# Mutating a nanobody against a Streptomyces family I36 peptidase inhibitor

The starting design is a nanobody (VHH) that cannot be placed with confidence anywhere on its target, a peptidase inhibitor family I36 protein from Streptomyces. All structures here are predictions, and every change in binding is computed from them rather than measured.

Target: MSMSTVLRKAGALAVAITAAITLGTSQAQATTAAGTVHGCPSGAFCIYPENAEWNNDVPSHIYWEGMYNLVDQYGHHYLLNNQTDGWVVDICRKYNGVDCPWYMVQGASWSLDLTEINSVVLRPRW

Starting binder: QVKLQQSGGGLVQPGGSLRLSCAASESVSNNSLMGWYRQAPGNQRELVATITFNGYTNYADSVKGRFTISRDNAKNTVYLQMNNLEPGDTAVYYCNLEGFSPEYGREDYWGQGTQVTVSS

In silico complex, binder last:
Amino acid sequence: MSMSTVLRKAGALAVAITAAITLGTSQAQATTAAGTVHGCPSGAFCIYPENAEWNNDVPSHIYWEGMYNLVDQYGHHYLLNNQTDGWVVDICRKYNGVDCPWYMVQGASWSLDLTEINSVVLRPRW
Amino acid sequence: QVKLQQSGGGLVQPGGSLRLSCAASESVSNNSLMGWYRQAPGNQRELVATITFNGYTNYADSVKGRFTISRDNAKNTVYLQMNNLEPGDTAVYYCNLEGFSPEYGREDYWGQGTQVTVSS
Repeated sequence: MSMSTVLRKAGALAVAITAAITLGTSQAQATTAAGTVHGCPSGAFCIYPENAEWNNDVPSHIYWEGMYNLVDQYGHHYLLNNQTDGWVVDICRKYNGVDCPWYMVQGASWSLDLTEINSVVLRPRW
Repeated sequence: QVKLQQSGGGLVQPGGSLRLSCAASESVSNNSLMGWYRQAPGNQRELVATITFNGYTNYADSVKGRFTISRDNAKNTVYLQMNNLEPGDTAVYYCNLEGFSPEYGREDYWGQGTQVTVSS
């Protein structure tokens, strides 16, 4: 029931900003939506492609609250927890949010080998 | 091993203020969660406040509006400003550093504790 998909499409309004009519942006132009970091919308958790660092600020996967099974995610990826309100991301070894010995706090970023990671859970800390 | 050195605390009258400090012996990661817990005699240790590396804070309901947590990442130090203290705030206050990654494992460090006493 999230409006997040609509908001991410509204982020594509960078087309209107790149119009010659709009004046140039500052060094922070990549953060056109409040709280966007490396192309990861505020409120989201993002995974970037294998061995691509931030991939020119383009995540390969954008997740919103819930549990997600990871598919074909091998090797090292950049991860960014850009959620709000202190939400965390459980990093789980098994599918369906099972066996989650670690979690990412809000604002954390990792380079993590996802080969043995099979799901993530976006949840409140408590 | 990371060591947490606490300072501050003491005896104050109701309505008074104290500032607690807690310095980590090493740099902390961007996945670090620092916080303050407290324990009064006969009670379980309870959360007071936490702060993430990027400054997001969380407070127990009993201290909201009276306590402020902050951190200085360059000094690896977390602070707790305690205003309008009440007798119910009397406890030993413990600093905590929680860090977590697949590469480094679970880290959970505690400071030595600092007594705060609010005398009526």

Residues are numbered sequentially along each chain, not by an antibody scheme. Each variant is built on the running best, initially the starting design.

1. The first variant combines p.Asn31Leu in CDR1 with p.Tyr56Thr and p.Asn58Glu in CDR2, and is predicted to bind more loosely than the running best. Neither design has a reliable placement, so contacts cannot explain the loss.

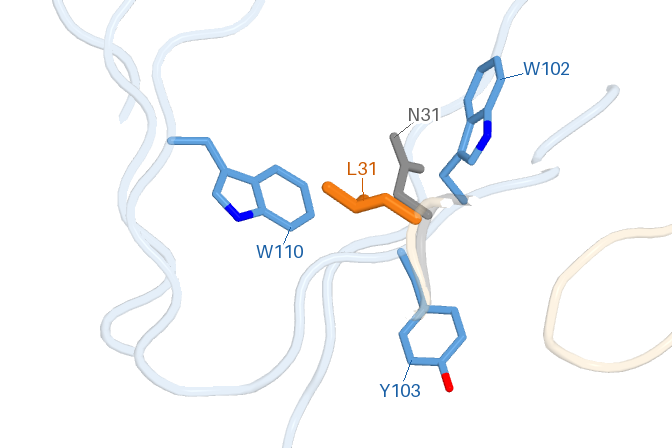
The p.Asn31Leu site near target Trp102, Tyr103 and Trp110, with the old side chain gray, the new one orange and target residues blue. Only one of the repeated predictions is pictured each time, with dashes for its possible hydrogen bonds; some don't hold up in repeat predictions, and the text doesn't count them.

2. For p.Asn54Ser and p.Tyr56Ile in CDR2 with p.Ser101Arg in CDR3, the prediction is a regression. The binding mode remains uncertain, and the mutations are dropped.

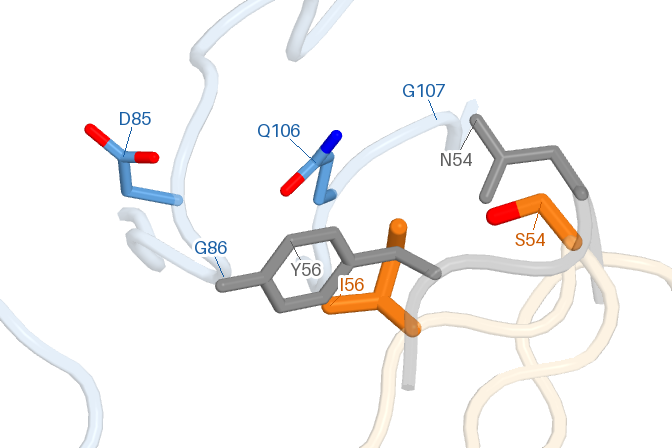
The p.Tyr56Ile and p.Asn54Ser sites with target Asp85, Gly86, Gln106 and Gly107.

3. Following p.Thr52Asn and p.Tyr56Ser in CDR2 and p.Glu103Asp in CDR3, the nanobody is expected to bind more weakly. It gives up a ring and shortens an acidic side chain, but there is no dependable interface in which to interpret either change.

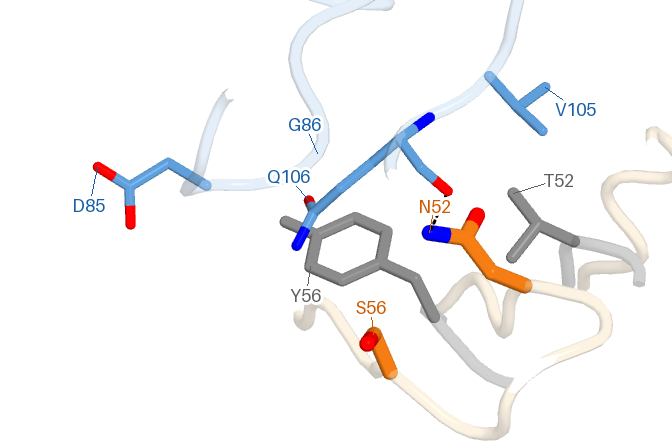
The p.Tyr56Ser and p.Thr52Asn sites with target Asp85, Gly86, Val105 and Gln106.

4. Next come p.Asn31Ser, p.Tyr56Ile and p.Pro102Asp, one in each CDR, and the result is a looser predicted binder, still without a settled position. Every variant so far has replaced binder Tyr56, which hints that it is useful, although other mutations have always accompanied it.

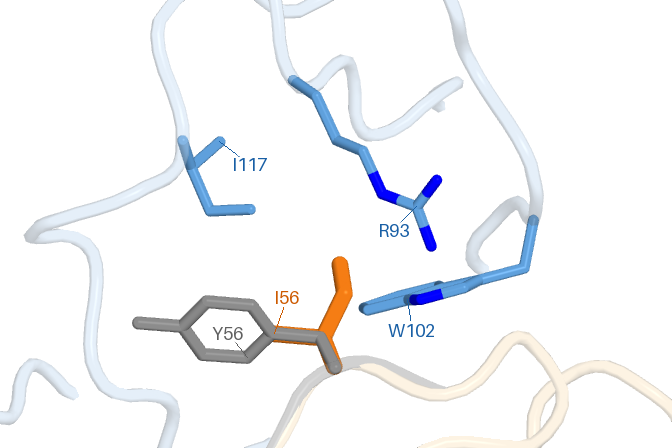
The p.Tyr56Ile site with target Arg93, Trp102 and Ile117.

5. For p.Asn30Leu alone in CDR1, computed binding falls behind the running best. Exchanging an amide for a hydrocarbon of similar size leaves the placement unresolved, so the structural reason is unknown.

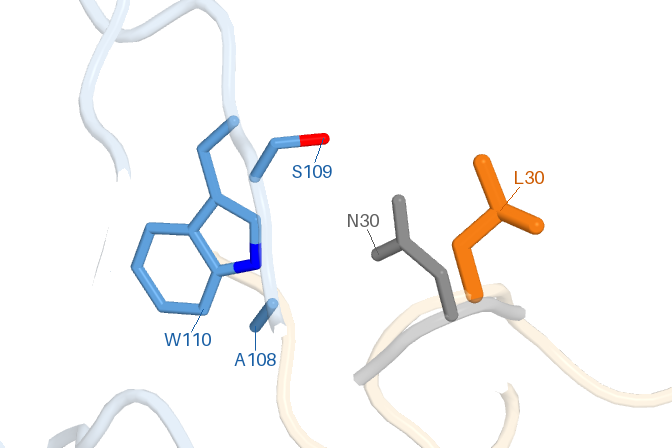
The p.Asn30Leu site with target Ala108, Ser109 and Trp110.

6. After p.Glu98Trp in CDR3, the nanobody is predicted to bind more weakly. Either the lost charge or the added bulk could be responsible, and neither complex is certain enough to tell. The starting design remains the running best.

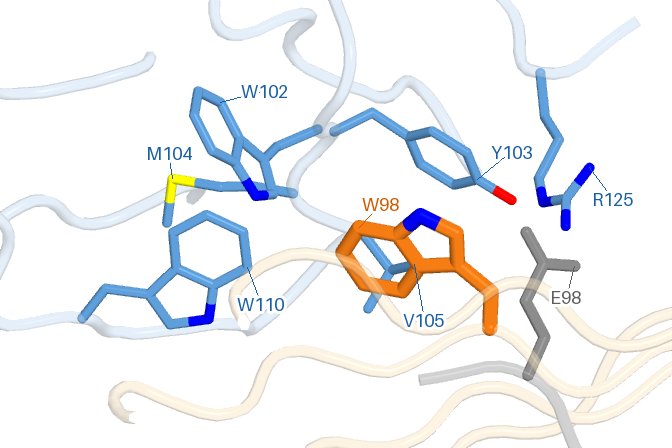
The p.Glu98Trp site with target Trp102, Tyr103, Met104, Val105, Trp110 and Arg125.

7. The mutation under test is p.Phe100Leu in CDR3, and it yields a tighter predicted binder. A credible complex now emerges: binder Leu100 rests against target loop residues Pro101, Trp102 and Tyr103, and its backbone hydrogen-bonds to that of Tyr103. Leucine stays hydrophobic while shedding the rigid ring, which plausibly lets the two main chains approach. This variant becomes the running best.

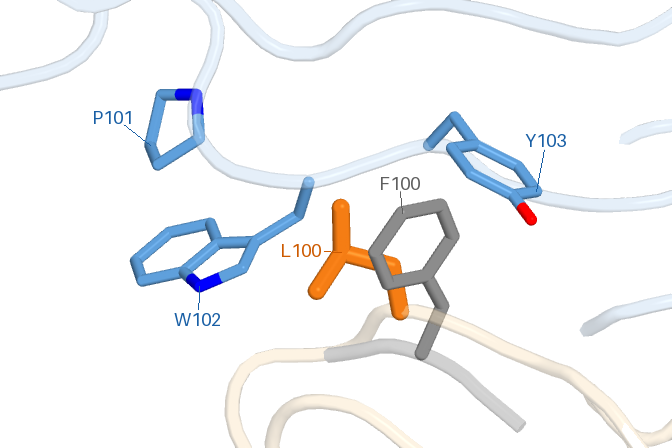
The p.Phe100Leu site with target Pro101, Trp102 and Tyr103.

8. For p.Asn30Ile, p.Thr52His and p.Ser101Phe together, the prediction is a large regression. In the running best, binder Asn30 hydrogen-bonds to target Ser109, including its backbone, while binder Thr52 and Ser101 lie against target Gln106 and Trp110, respectively. The variant loses its defined placement. An isoleucine side chain cannot hydrogen-bond and the new rings may crowd the interface, but these effects cannot be separated.

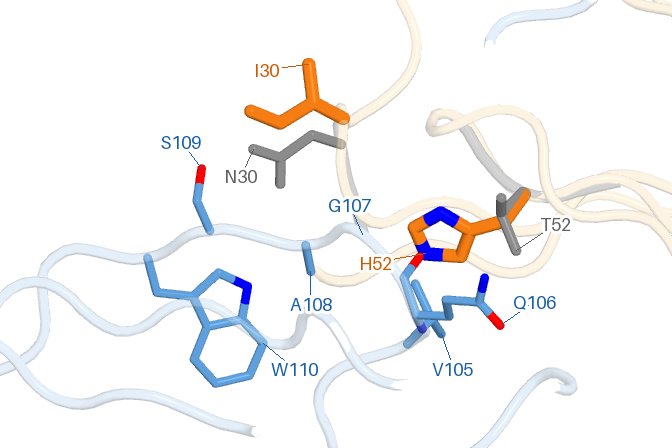
The p.Asn30Ile and p.Thr52His sites with the target stretch from Val105 to Trp110.

9. Following p.Gly55Asn in CDR2 with p.Glu98Tyr and p.Ser101Trp in CDR3, modelled binding is far weaker. Binder Gly55 has no consistent contact to lose, but Glu98 forms a salt bridge with target Arg125 that tyrosine cannot reproduce. A large ring also again replaces binder Ser101 beside target Trp110. Either CDR3 change could explain why the complex becomes uncertain, and a backbone cost from losing glycine is possible too.

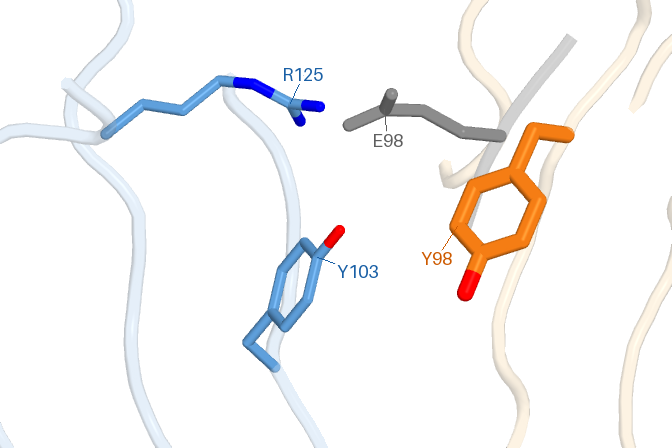
The p.Glu98Tyr site with target Tyr103 and Arg125.

10. Here the mutations are p.Thr52Asn, p.Tyr56Asn and p.Pro102Trp, and the resulting binder is predicted to be far looser. Beforehand, binder Thr52 and Tyr56 both lean on target Gln106, and binder Pro102 nestles against target Trp102, Trp110 and Leu112. Afterwards there is no trustworthy placement. Tryptophan may be too large for a patch that suits compact proline, though the CDR2 changes could matter as much.

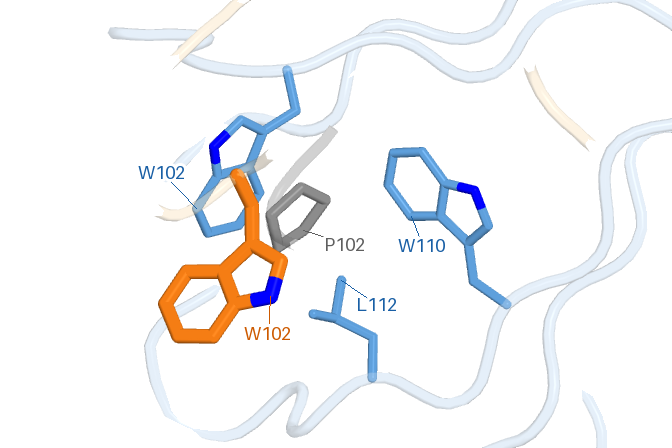
The p.Pro102Trp site with target Trp102, Trp110 and Leu112.

11. For p.Asn58Tyr in CDR2, predicted binding is essentially unchanged. Neither side chain engages the target consistently in this arrangement, which fits the neutral result. The running best keeps its asparagine.

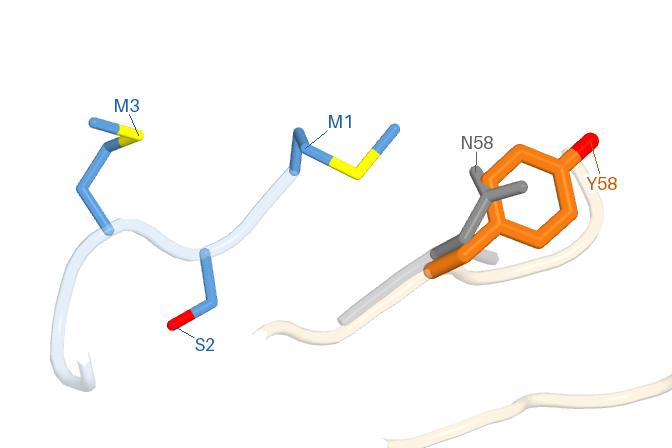
The p.Asn58Tyr site with target Met1, Ser2 and Met3.

12. After p.Gly99Asp in CDR3, the nanobody is expected to bind about as strongly as before. The glycine only grazes target Tyr103, and the aspartate finds no lasting partner. The binder shifts, and its Leu100 loses contact with target Pro101 and Trp102; the contacts do not explain why this costs so little. The mutation is not kept.

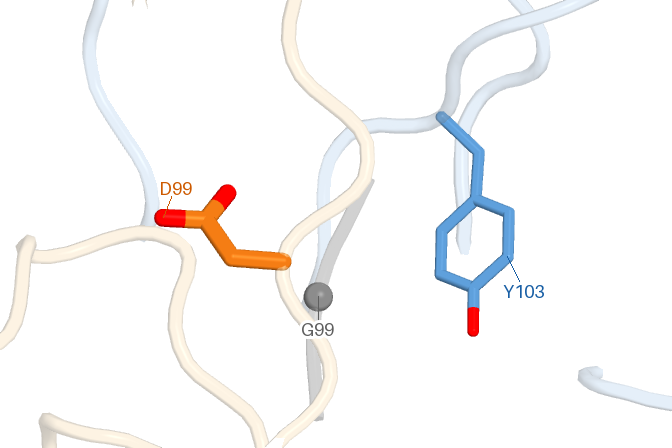
The p.Gly99Asp site with target Tyr103.

13. This variant carries p.Thr52Ala, p.Leu100Phe and p.Ser101Tyr, and is a far looser predicted binder than the running best. The mutations alter residues touching target Gln106, the Pro101 to Tyr103 loop and Trp110, and the nanobody can no longer be placed reliably. Restoring phenylalanine probably contributes, given variant 7. Every aromatic tried at binder position 101 has also accompanied a large loss, though never as a lone mutation.

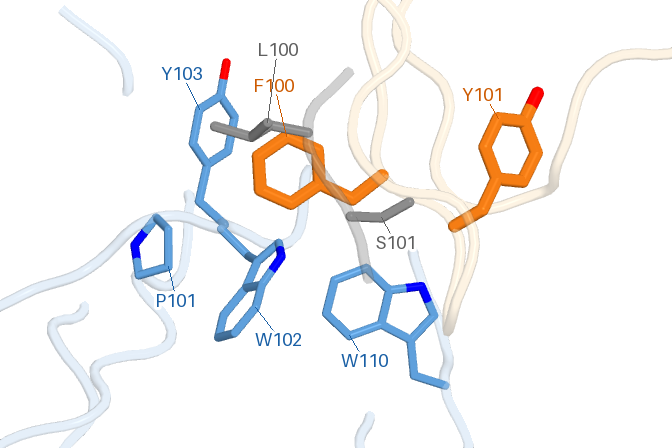
The p.Leu100Phe and p.Ser101Tyr sites with target Pro101, Trp102, Tyr103 and Trp110.

14. For p.Asn30Asp and p.Leu33Tyr in CDR1 with p.Asn58Tyr in CDR2, the prediction is a large improvement. Where binder Leu33 touches only target Arg125, Tyr33 also reaches target Val105. Binder Asp30 keeps just the backbone hydrogen bond to target Ser109 and adds packing against Ala108, while binder Tyr58 meets target Trp126. The nanobody shifts, its Thr50 gaining a hydrogen bond to target Arg125 and its Thr52 settling against target Val105. The longer reach of Tyr33 is an attractive explanation, since p.Asn58Tyr alone is neutral, but the gain belongs to the combination. All three are carried forward.

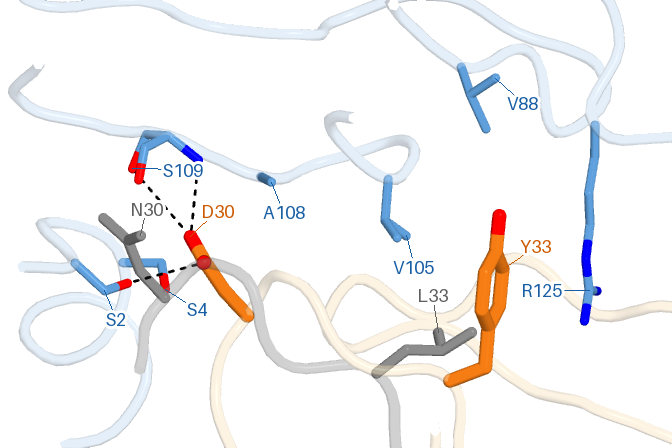
The p.Asn30Asp and p.Leu33Tyr sites with target residues including Val88, Val105, Ala108, Ser109 and Arg125.

15. Following p.Asp30Asn, p.Gly99Ser and p.Ser101Gly, the nanobody is predicted to bind more strongly. The mutated residues actually do less. Binder Asn30 merely brushes the target, without the aspartate's bond to target Ser109; binder Ser99 loses the glycine's faint contact with target Tyr103; and binder Gly101 skims target Trp102 and Trp110 instead of resting on the latter. The benefit may lie in another shift, which brings binder Tyr33 against target Tyr103 and lets binder Glu98 hydrogen-bond to that same residue. In exchange, Glu98 loses its salt bridge to target Arg125, and binder Tyr56 leaves target Asp85 and Gly86. This becomes the running best.

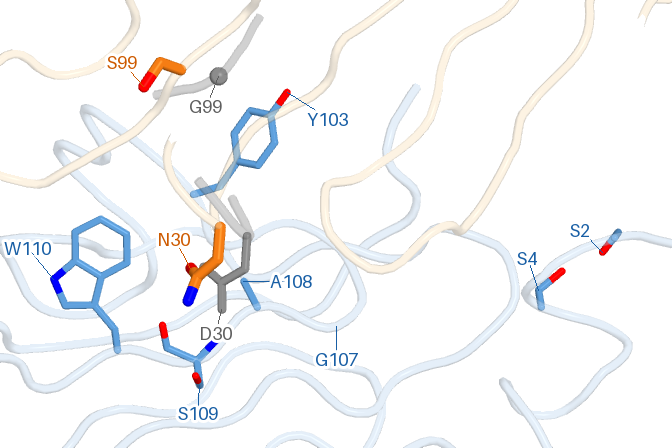
The p.Asp30Asn and p.Gly99Ser sites with target residues including Tyr103, Ala108, Ser109 and Trp110.

16. With p.Pro102Lys in CDR3 under test, the result is a looser predicted binder. The proline's packing against target Trp102, Trp110 and Leu112 disappears, and lysine makes no stable contact, probably because a flexible, charged side chain suits this hydrophobic patch poorly. Binder Asn31 and Thr52 lose some packing too. Binder Leu100 trades target Tyr103 for Trp110, and binder Arg106 gains a hydrogen bond to the target Tyr103 backbone, apparently without compensating. The proline stays.

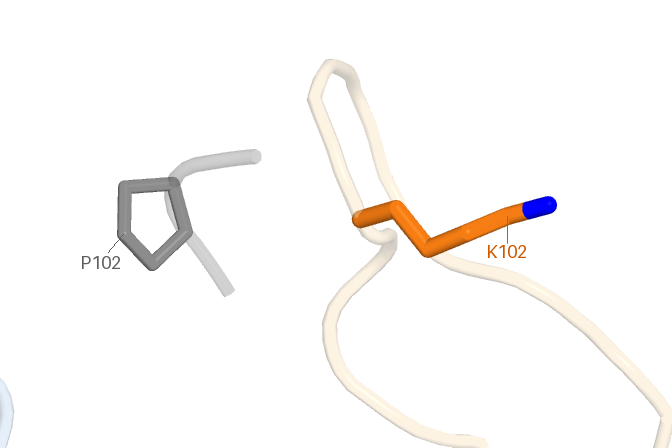
The p.Pro102Lys site, with no target residue near enough to draw.

17. For p.Tyr33Phe in CDR1, computed binding shows a large regression. Only a hydroxyl is removed, yet the nanobody shifts and the ring exchanges target Tyr103 for Val88 while staying on Val105 and Arg125. Binder Thr50 loses its hydrogen bond to target Arg125, and binder Thr52 leaves target Val105. Some earlier contacts return: binder Glu98 pairs with target Arg125, and binder Leu100 regains target Pro101 and the backbone bond to Tyr103. The hydroxyl seems to favor the better arrangement, although no hydrogen bond from it to the target explains how. The tyrosine stays.

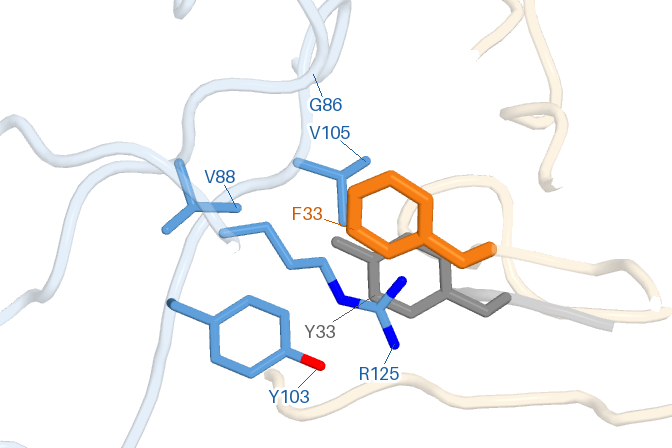
The p.Tyr33Phe site with target Gly86, Val88, Tyr103, Val105 and Arg125.

The best design overall is variant 15, with a confidently modelled interface and far stronger predicted binding than the start. It carries p.Leu33Tyr, p.Asn58Tyr, p.Gly99Ser, p.Phe100Leu and p.Ser101Gly, with position 30 back to asparagine.

Final binder: QVKLQQSGGGLVQPGGSLRLSCAASESVSNNSYMGWYRQAPGNQRELVATITFNGYTYYADSVKGRFTISRDNAKNTVYLQMNNLEPGDTAVYYCNLESLGPEYGREDYWGQGTQVTVSS

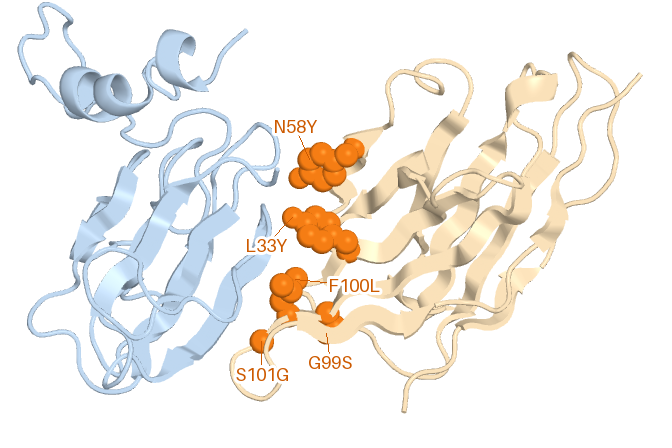
The whole final complex, with the target pale blue, the binder pale orange and side chains that differ from the start as orange spheres.

The predictions favor a binder that covers the target's largely hydrophobic loop from Trp102 to Gln106, the following strand through Leu112, and the terminal Arg125 and Trp126. In CDR3, this calls for modest nonpolar side chains: leucine at 100 against target Trp102 and Tyr103, and proline at 102 against target Trp102, Trp110 and Leu112. In CDR1, it calls for tyrosine at 33, spanning target Tyr103, Val105 and Arg125. Single mutations support all three choices.

The surrounding preferences rest mainly on modelled contacts. Binder Asn31 hydrogen-bonds to the target backbone at Tyr103 and Val105, and binder Asn54 does so at Gly107, work that suits small amides. Binder Glu98 hydrogen-bonds to target Tyr103, which binder Arg106 also lies against. Binder Thr50, Thr52 and Tyr56 engage target Arg125, Val105 and Gln106, respectively, and the nanobody's framework Leu47 covers target Trp126.

On the binder, the predictions disfavor phenylalanine at 33 or 100, lysine at 102 and, less conclusively, aromatics at 98 or 101, aliphatic residues at 30 and replacement of Tyr56. They also favor overall fit above any one attractive interaction, since a salt bridge and a backbone hydrogen bond can both return in a design expected to bind far more weakly.